# A helical minibinder against aminopeptidase N

The starting design is a 64-residue minibinder that lays its second and third helices against a mostly loop-built surface of aminopeptidase N from Gammaproteobacteria. All structures and binding outcomes here come from computation, not measurement.

Target: MTQQPQAKYRHDYRAADYTITDIDLTFDLDATKTQVTAVSNIVRQGEAGAPLHLDGEDLTLVSIAVNGSAWPHYRQEDGALILEQVPDAFTLTIVNEISPATNTALEGLYQSGEALCTQCEAEGFHHITWYLDRPDVLARFTTKVIADKSKYPYLLANGNRIAEGDLENGRHWVQWQDPFPKPCYLFCAGGG

Starting design: GSLVEELLEEFRKFLKENGWEDDPDSPYFEETAKQMLESAAKEKSEKLARKFLRRYMRWIRRLR

Predicted structure:
């Protein structure tokens, strides 16, 4: 009775094997097919050789790169993306797609009337992109939001507006930088 | 002391009261809490600092 099933179990779930120090997000907003590019700086803090387990739900994977090179050592499981043989410190690029208009769980990015909004508390961020969706992972977020200007004239995210511009075909973008590390449940972004 | 020091002492008390004082993971919990509090202090927000800590303490309770 001293130790529960999976006795060393809880210890296995306490400190994450990896943490994320910085993430650069790009949202190409569309109500039915939003593309998300997440560029994360990842550092191991657990045992050498540990696989990287990322949380994710209702995400369509487009590509994975480690330090700029396509990464073949991964598998998708229910609720997880698992990467094997990753370096101790590296840059991870994940491109994925989501559908805000069909997001009836209202976790992650969803359509509310004419606007696209986020709900990331308590564990909604992993409905946007693959991540370590736990409160002990503190990262600096830089977020670029791109959308059709006539449909979404206001593009918002956490932090300070550091850049903006117009694109062809009536699109525009705004880039936001939050210099203070935070857990991902505080992430907010949108278009309206 | 400072807001960070005050809140970190409250967090240490939380760990003691919830059976984590001698746990091998206590230094990790404390270091993480300190990072959360320092981040909130740079934003000059006591409200944010308390929110970070409250959420983290709730999450730690689920680990038991």
């Amino acid at each position: 009775m001293t130790q529960q099933p999976q006795a060393k179990y809880r210890h296995d779930y306490r400190a994450a094997d990896y943490t994320i120090t910085d993430i650069d997000l790009t949202f190409d907003l569309d109500a039915t097919k939003t593309q998300v590019t997440a560029v994360s700086n990842i550092v191991r803090q657990g045992e050498a050789g540990a696989p990287l387990h990322l949380d994710g739900e209702d995400l369509t994977l487009v590509s994975i790169a480690v330090n700029g090179s396509a990464w073949p050592h991964y598998r998708q499981e229910d609720g997880a993306l698992i990467l094997e043989q990753v370096p101790d410190a590296f840059t991870l690029t994940i491109v994925n797609e989501i559908s805000p208009a069909t997001n009836t769980a209202l976790e992650g990015l969803y359509q509310s009337g004419e606007a696209l909004c986020t709900q990331c508390e308590a564990e909604g961020f992993h409905h946007i992109t693959w991540y370590l969706d736990r409160p002990d992972v503190l990262a600096r977020f830089t977020t670029k939001v791109i959308a059709d200007k006539s449909k979404y004239p206001y593009l918002l995210a956490n932090g300070n507006r550091i850049a903006e511009g117009d694109l062809e075909n009536g699109r525009h973008w705004v880039q936001w930088q939050d210099p203070f590390p935070k857990p991902c449940y505080l992430f907010c972004a949108g278009g309206g | 002391g400072s807001l960070v020091e005050e809140l970190l002492e409250e967090f240490r008390k939380f760990l003691k009261e919830n059976g984590w004082e001698d746990d091998p993971d206590s230094p990790y919990f404390e270091e993480t809490a300190k990072q959360m509090l320092e981040s909130a202090a740079k934003e000059k927000s006591e409200k944010l600092a308390r929110k970070f800590l409250r959420r983290y303490m709730r999450w730690i309770r689920r680990l038991r």

At one end of the interface, binder W20, D23 and D25 gather around target R14. In the middle, binder Y28, T32, Y56 and W59 surround target D136. Further along, helix 2 reaches target F180, while helix 3 meets target E121, P183, Y185 and L186. Each mutant is built on the best design so far, called the reference, and compared with it.

## Around target R14 and D136

What happens with W20→Y + W59→R, when W20 rests against target R14 and W59 covers target R134, P135 and D136? The mutant comes out far behind in the prediction, and its placement is uncertain. An arginine near target R134 may be a poor substitute for a broad ring, though the two mutations cannot be judged separately.

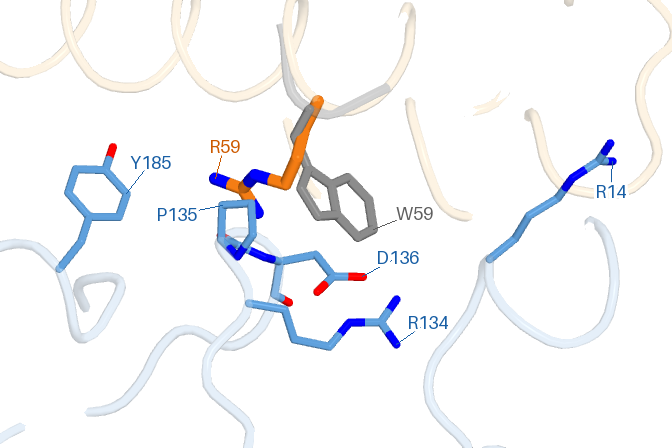
W59→R, overlaid on the earlier pose, near target R134, P135 and D136, with the old side chain gray, the new one orange and target residues blue. Dashes in these pictures mark polar contacts in a single prediction; the text counts only contacts that most of the models share.

Binder D25 forms a salt bridge with target R14, and Y28 touches target A15 and hydrogen-bonds to target D136. How does D25→G + Y28→E fare? In the prediction it falls behind, with no reliable docking. Glycine cannot keep the salt bridge, and glutamate would bring negative charge toward target D136; either could hurt.

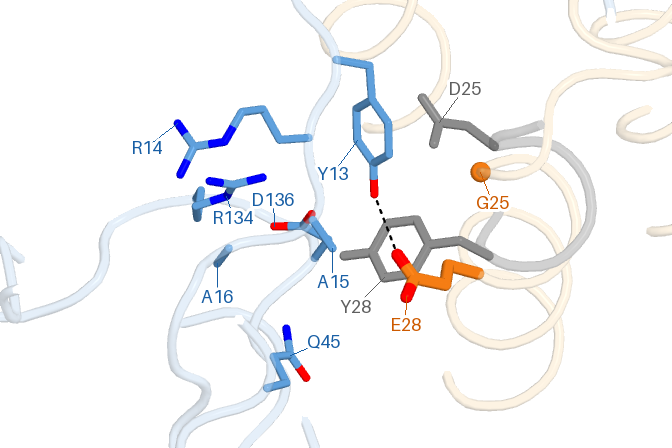
D25→G + Y28→E near target R14, A15 and D136.

## The patch from target F180 to L186

Binder L48 only grazes target L186, while F52 lies against target P183 and L186. What does L48→I + F52→Q do? It lands far behind in the prediction, without a dependable pose. A polar amide plausibly suits this greasy patch poorly, although the isoleucine may contribute.

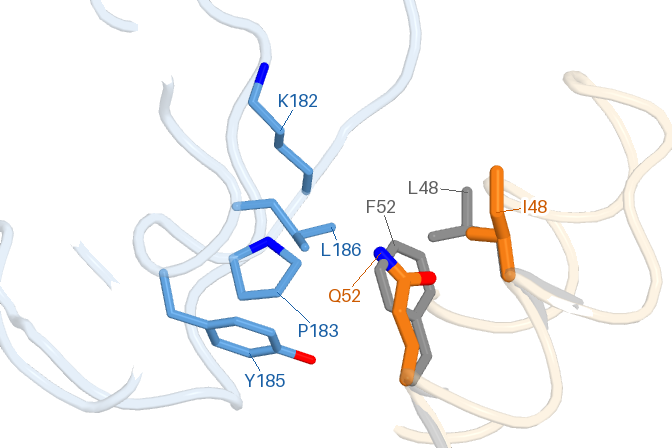
L48→I + F52→Q, overlaid on the earlier pose, near target P183 and L186.

And K42→Q, where the lysine leans on target F180? This mutant comes out far ahead in the prediction and becomes the reference. Glutamine touches the same ring, so the contacts do not explain the gain. Perhaps a neutral side chain is easier to shield from water there than a charged one.

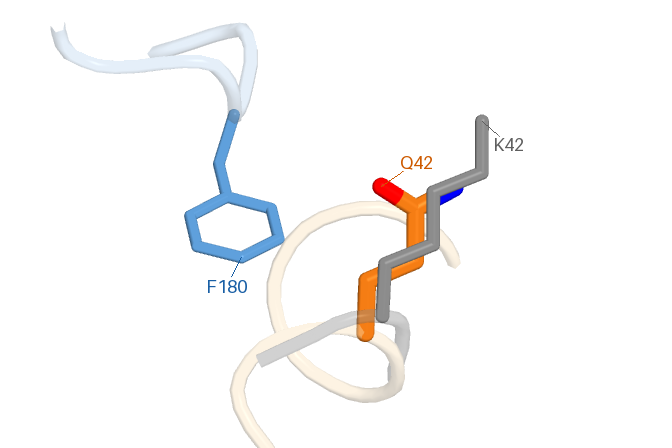
K42→Q beside target F180.

## Back at target R14 and D136

Suppose we make Y28→H + L63→K, changing the tyrosine bonded to target D136 and a leucine lying against target R14. Which way does it go? The prediction puts it far behind. The binder shifts: H28 hydrogen-bonds to target Y13 and D136, K63 meets target D12 and Y13, and D25 no longer lies against target R14. The new bonds apparently do not repay the disturbance around that arginine.

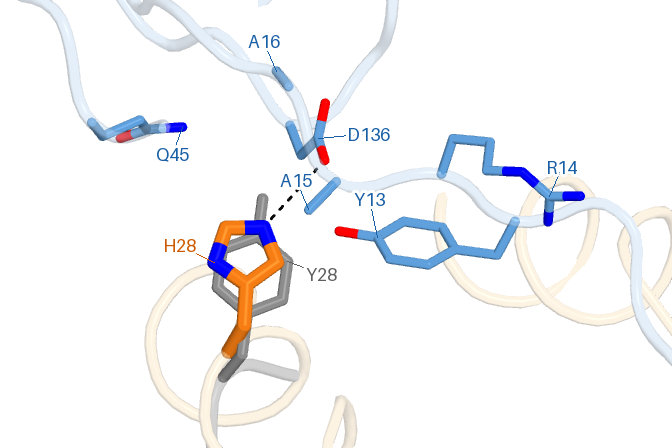
Y28→H near target Y13, A15 and D136.

In the reference, W20 just brushes target R14, and Y56 sits against target D136. What of W20→F + Y56→K? It trails far behind in the prediction, and no pose can be trusted. Lysine might seem a natural partner for aspartate, but position 56 may need a ring more than a charge. The change at 20 clouds that reading.

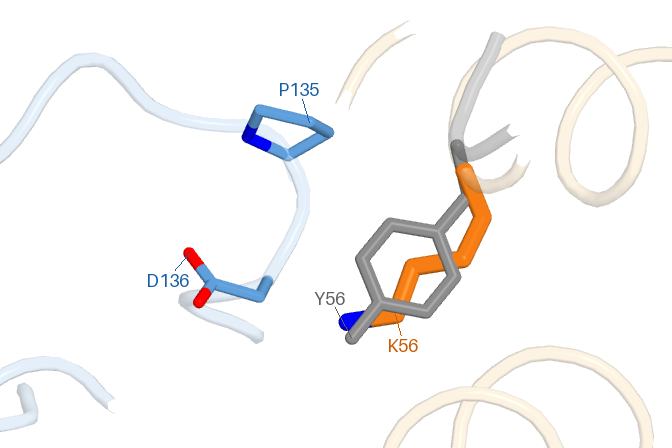
Y56→K, overlaid on the earlier pose, near target P135 and D136.

## Target E121, Y185 and the flanking contacts

Binder R55 lies along target Y185 and forms a salt bridge with target E121. Where does R55→H leave us? Behind in the prediction. The binder adopts a different pose, with H55 hydrogen-bonding to target S112 and touching target A115 and C117. In this sequence, the arginine seems to help hold the original arrangement.

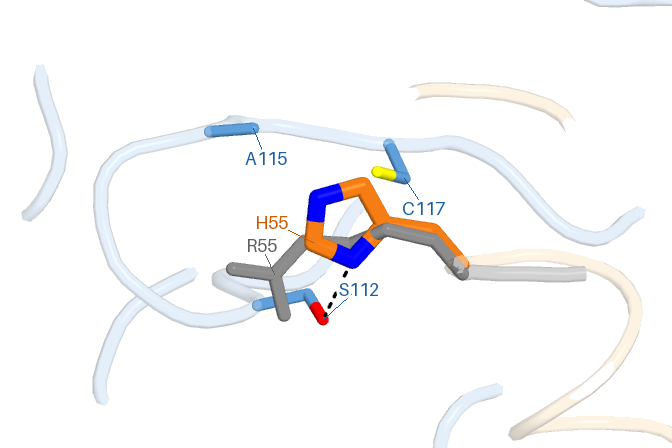
R55→H near target S112, A115 and C117, with the old binder overlaid on the new pose.

What if Q42→L + R55→Q changes both the contact with target F180 and the partner of target E121? This pair finishes far behind in the prediction, with its position unresolved. Glutamine at 55 offers neither a charge nor a ring, which may matter, but leucine at 42 is never tested alone.

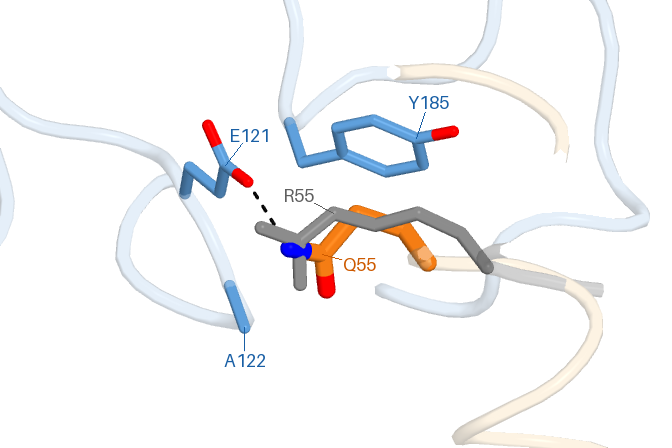
R55→Q near target E121, A122 and Y185.

The binder's last residue, R64, makes only glancing contact with target R14. How about R64→I? The mutant comes out behind in the prediction. Isoleucine merely skims target Y9, and such faint contacts leave the result unexplained.

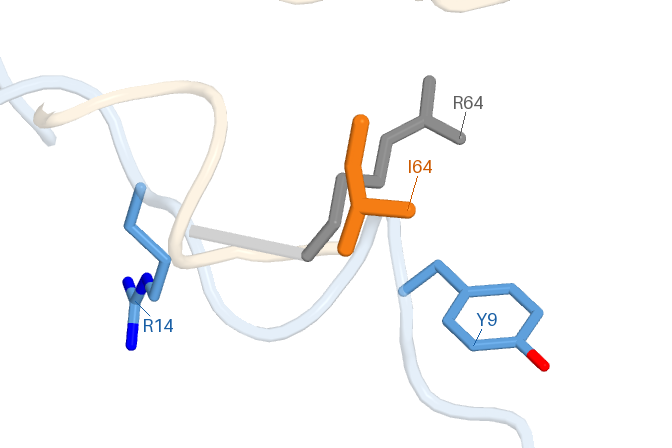
R64→I near target Y9 and R14.

Binder F29 rests on target R14, and R55 still pairs with target E121. What follows from F29→Y + R55→K? The prediction leaves it far behind and cannot place it with confidence. Both mutations are conservative, yet lysine lacks arginine's flat end group and tyrosine adds a hydroxyl to accommodate. Either might be responsible.

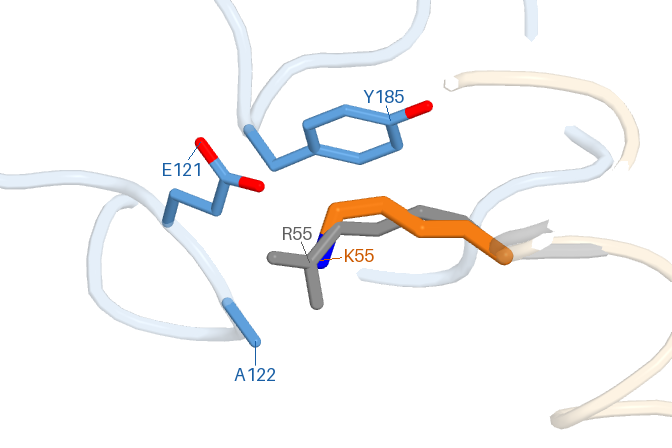
R55→K, overlaid on the earlier pose, near target E121, A122 and Y185.

Now take F29→D + K51→R, altering that same phenylalanine on target R14 and a lysine salt-bridged to target E121. Ahead or behind? Far behind in the prediction, again without a convincing pose. Both new charges look complementary to the target, so losing the ring at 29 is a reasonable, unproven suspect.

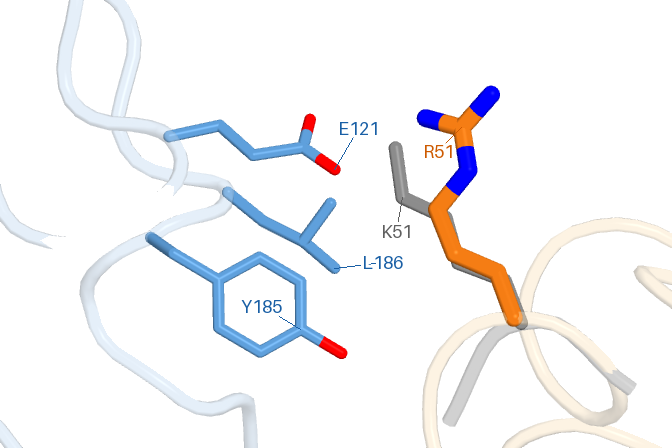
K51→R, overlaid on the earlier pose, near target E121, Y185 and L186.

How does the binder take R55→Y + L63→I, at the residues that meet target E121 and Y185 and target R14, respectively? It ends up far behind in the prediction. Y55 hydrogen-bonds to the backbone of target A122 and touches target P135 and Y185, while I63 meets target Y13. The lost salt bridge, the bulk of tyrosine or the move away from target R14 could each outweigh those contacts.

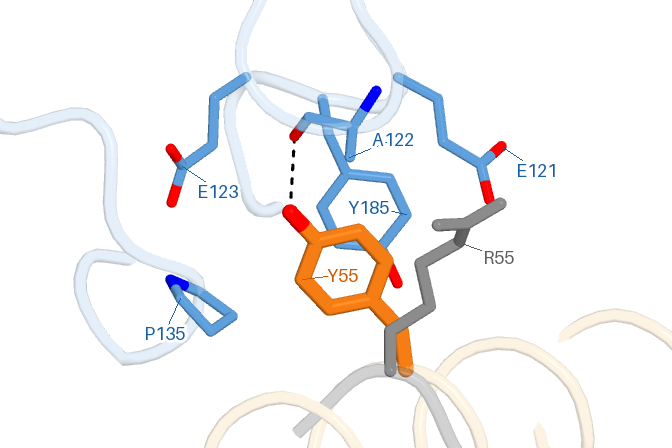
R55→Y among target E121, A122, P135 and Y185.

## Along the face of helix 3

Recall that F52 covers target P183 and L186, and Y56 abuts target D136. What comes of F52→M + Y56→F? The pair comes out ahead in the prediction and is the new reference. Both positions keep their partners, while binder M36 loses touch with target P135. Flexible methionine may fit better, or position 56 may do better without its hydroxyl; the credit cannot be divided.

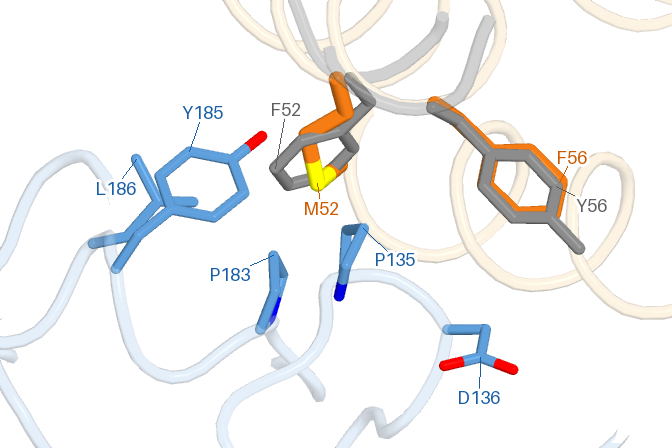
F52→M + Y56→F near target D136, P183 and L186.

With methionine now against target P183 and L186, what does M52→V bring? It drops behind in the prediction. Valine loses target P183 and hardly reaches target Y185 and L186. Being nonpolar seems insufficient here, since the side chain also needs length.

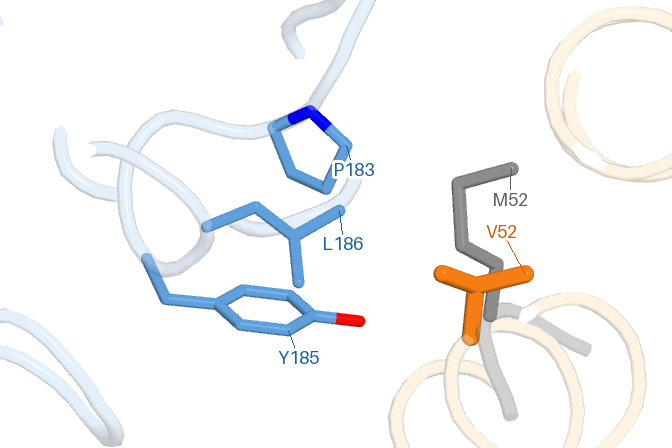
M52→V near target P183, Y185 and L186.

What about R55→P, at the arginine that spans target E121 and Y185? In the prediction, this mutant is far behind. Proline touches both residues but makes no salt bridge, and the binder shifts, loosening contacts with target R14, A15 and L186. Lacking a backbone NH, proline probably also strains helix 3.

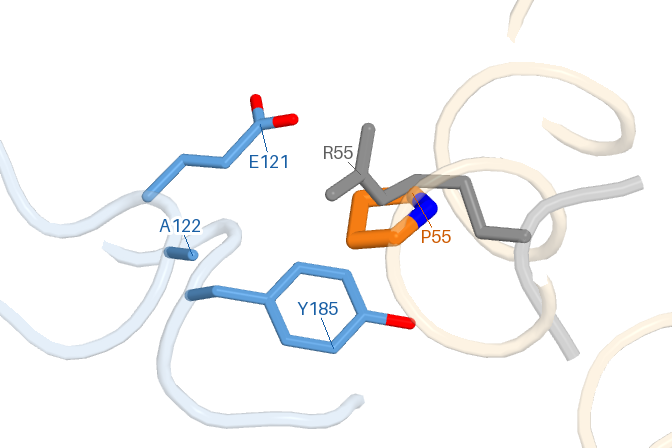
R55→P near target E121, A122 and Y185.

Binder Q35 scarcely reaches target L138, while R55 holds its bridge to target E121. What do we get from Q35→R + R55→H? The mutant comes out ahead in the prediction and takes over as the reference. R35 lies against target L138, presumably using its long carbon stem, and H55 nestles among target A122, P135 and Y185. Histidine alone fell behind earlier, so its value appears to depend on context: R35, the intervening changes at 52 and 56, or both.

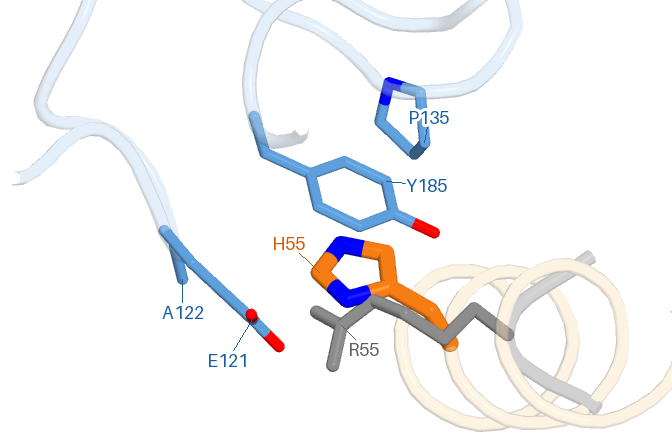
R55→H among target E121, A122, P135 and Y185.

## What the target asks of a binder

That last mutant is the best overall, carrying Q35→R + K42→Q + F52→M + R55→H + Y56→F. It comes out far ahead of the starting design in the prediction, with a confidently modelled interface.

Final design: GSLVEELLEEFRKFLKENGWEDDPDSPYFEETAKRMLESAAQEKSEKLARKMLRHFMRWIRRLR

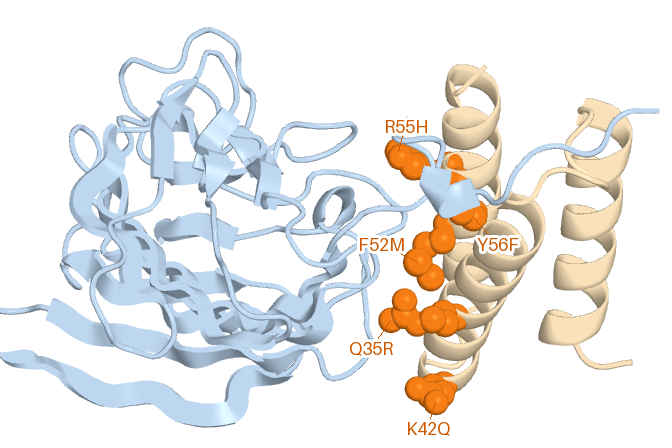
The final complex, with the target pale blue, the binder pale orange and side chains that differ from the start as orange spheres.

The predictions favor an aromatic cluster around target D136: binder Y28 with its hydrogen bond, F56, and W59 extending over target R134 and P135. They also favor keeping W20, the acidic D25, F29 and L63 near target R14, although these positions were only changed in pairs.

Across the rest of the site, they favor neutral glutamine over lysine at 42 against target F180, the clearest gain from a single mutation, and a long nonpolar side chain at 52 against target P183 and L186. Binder K51 supplies a salt bridge to target E121. Position 55 does best with arginine or, in the final setting with R35 against target L138, histidine.

The predictions argue against a short or polar residue at 52, proline within helix 3, and trading interface rings for charges, even charges that look complementary.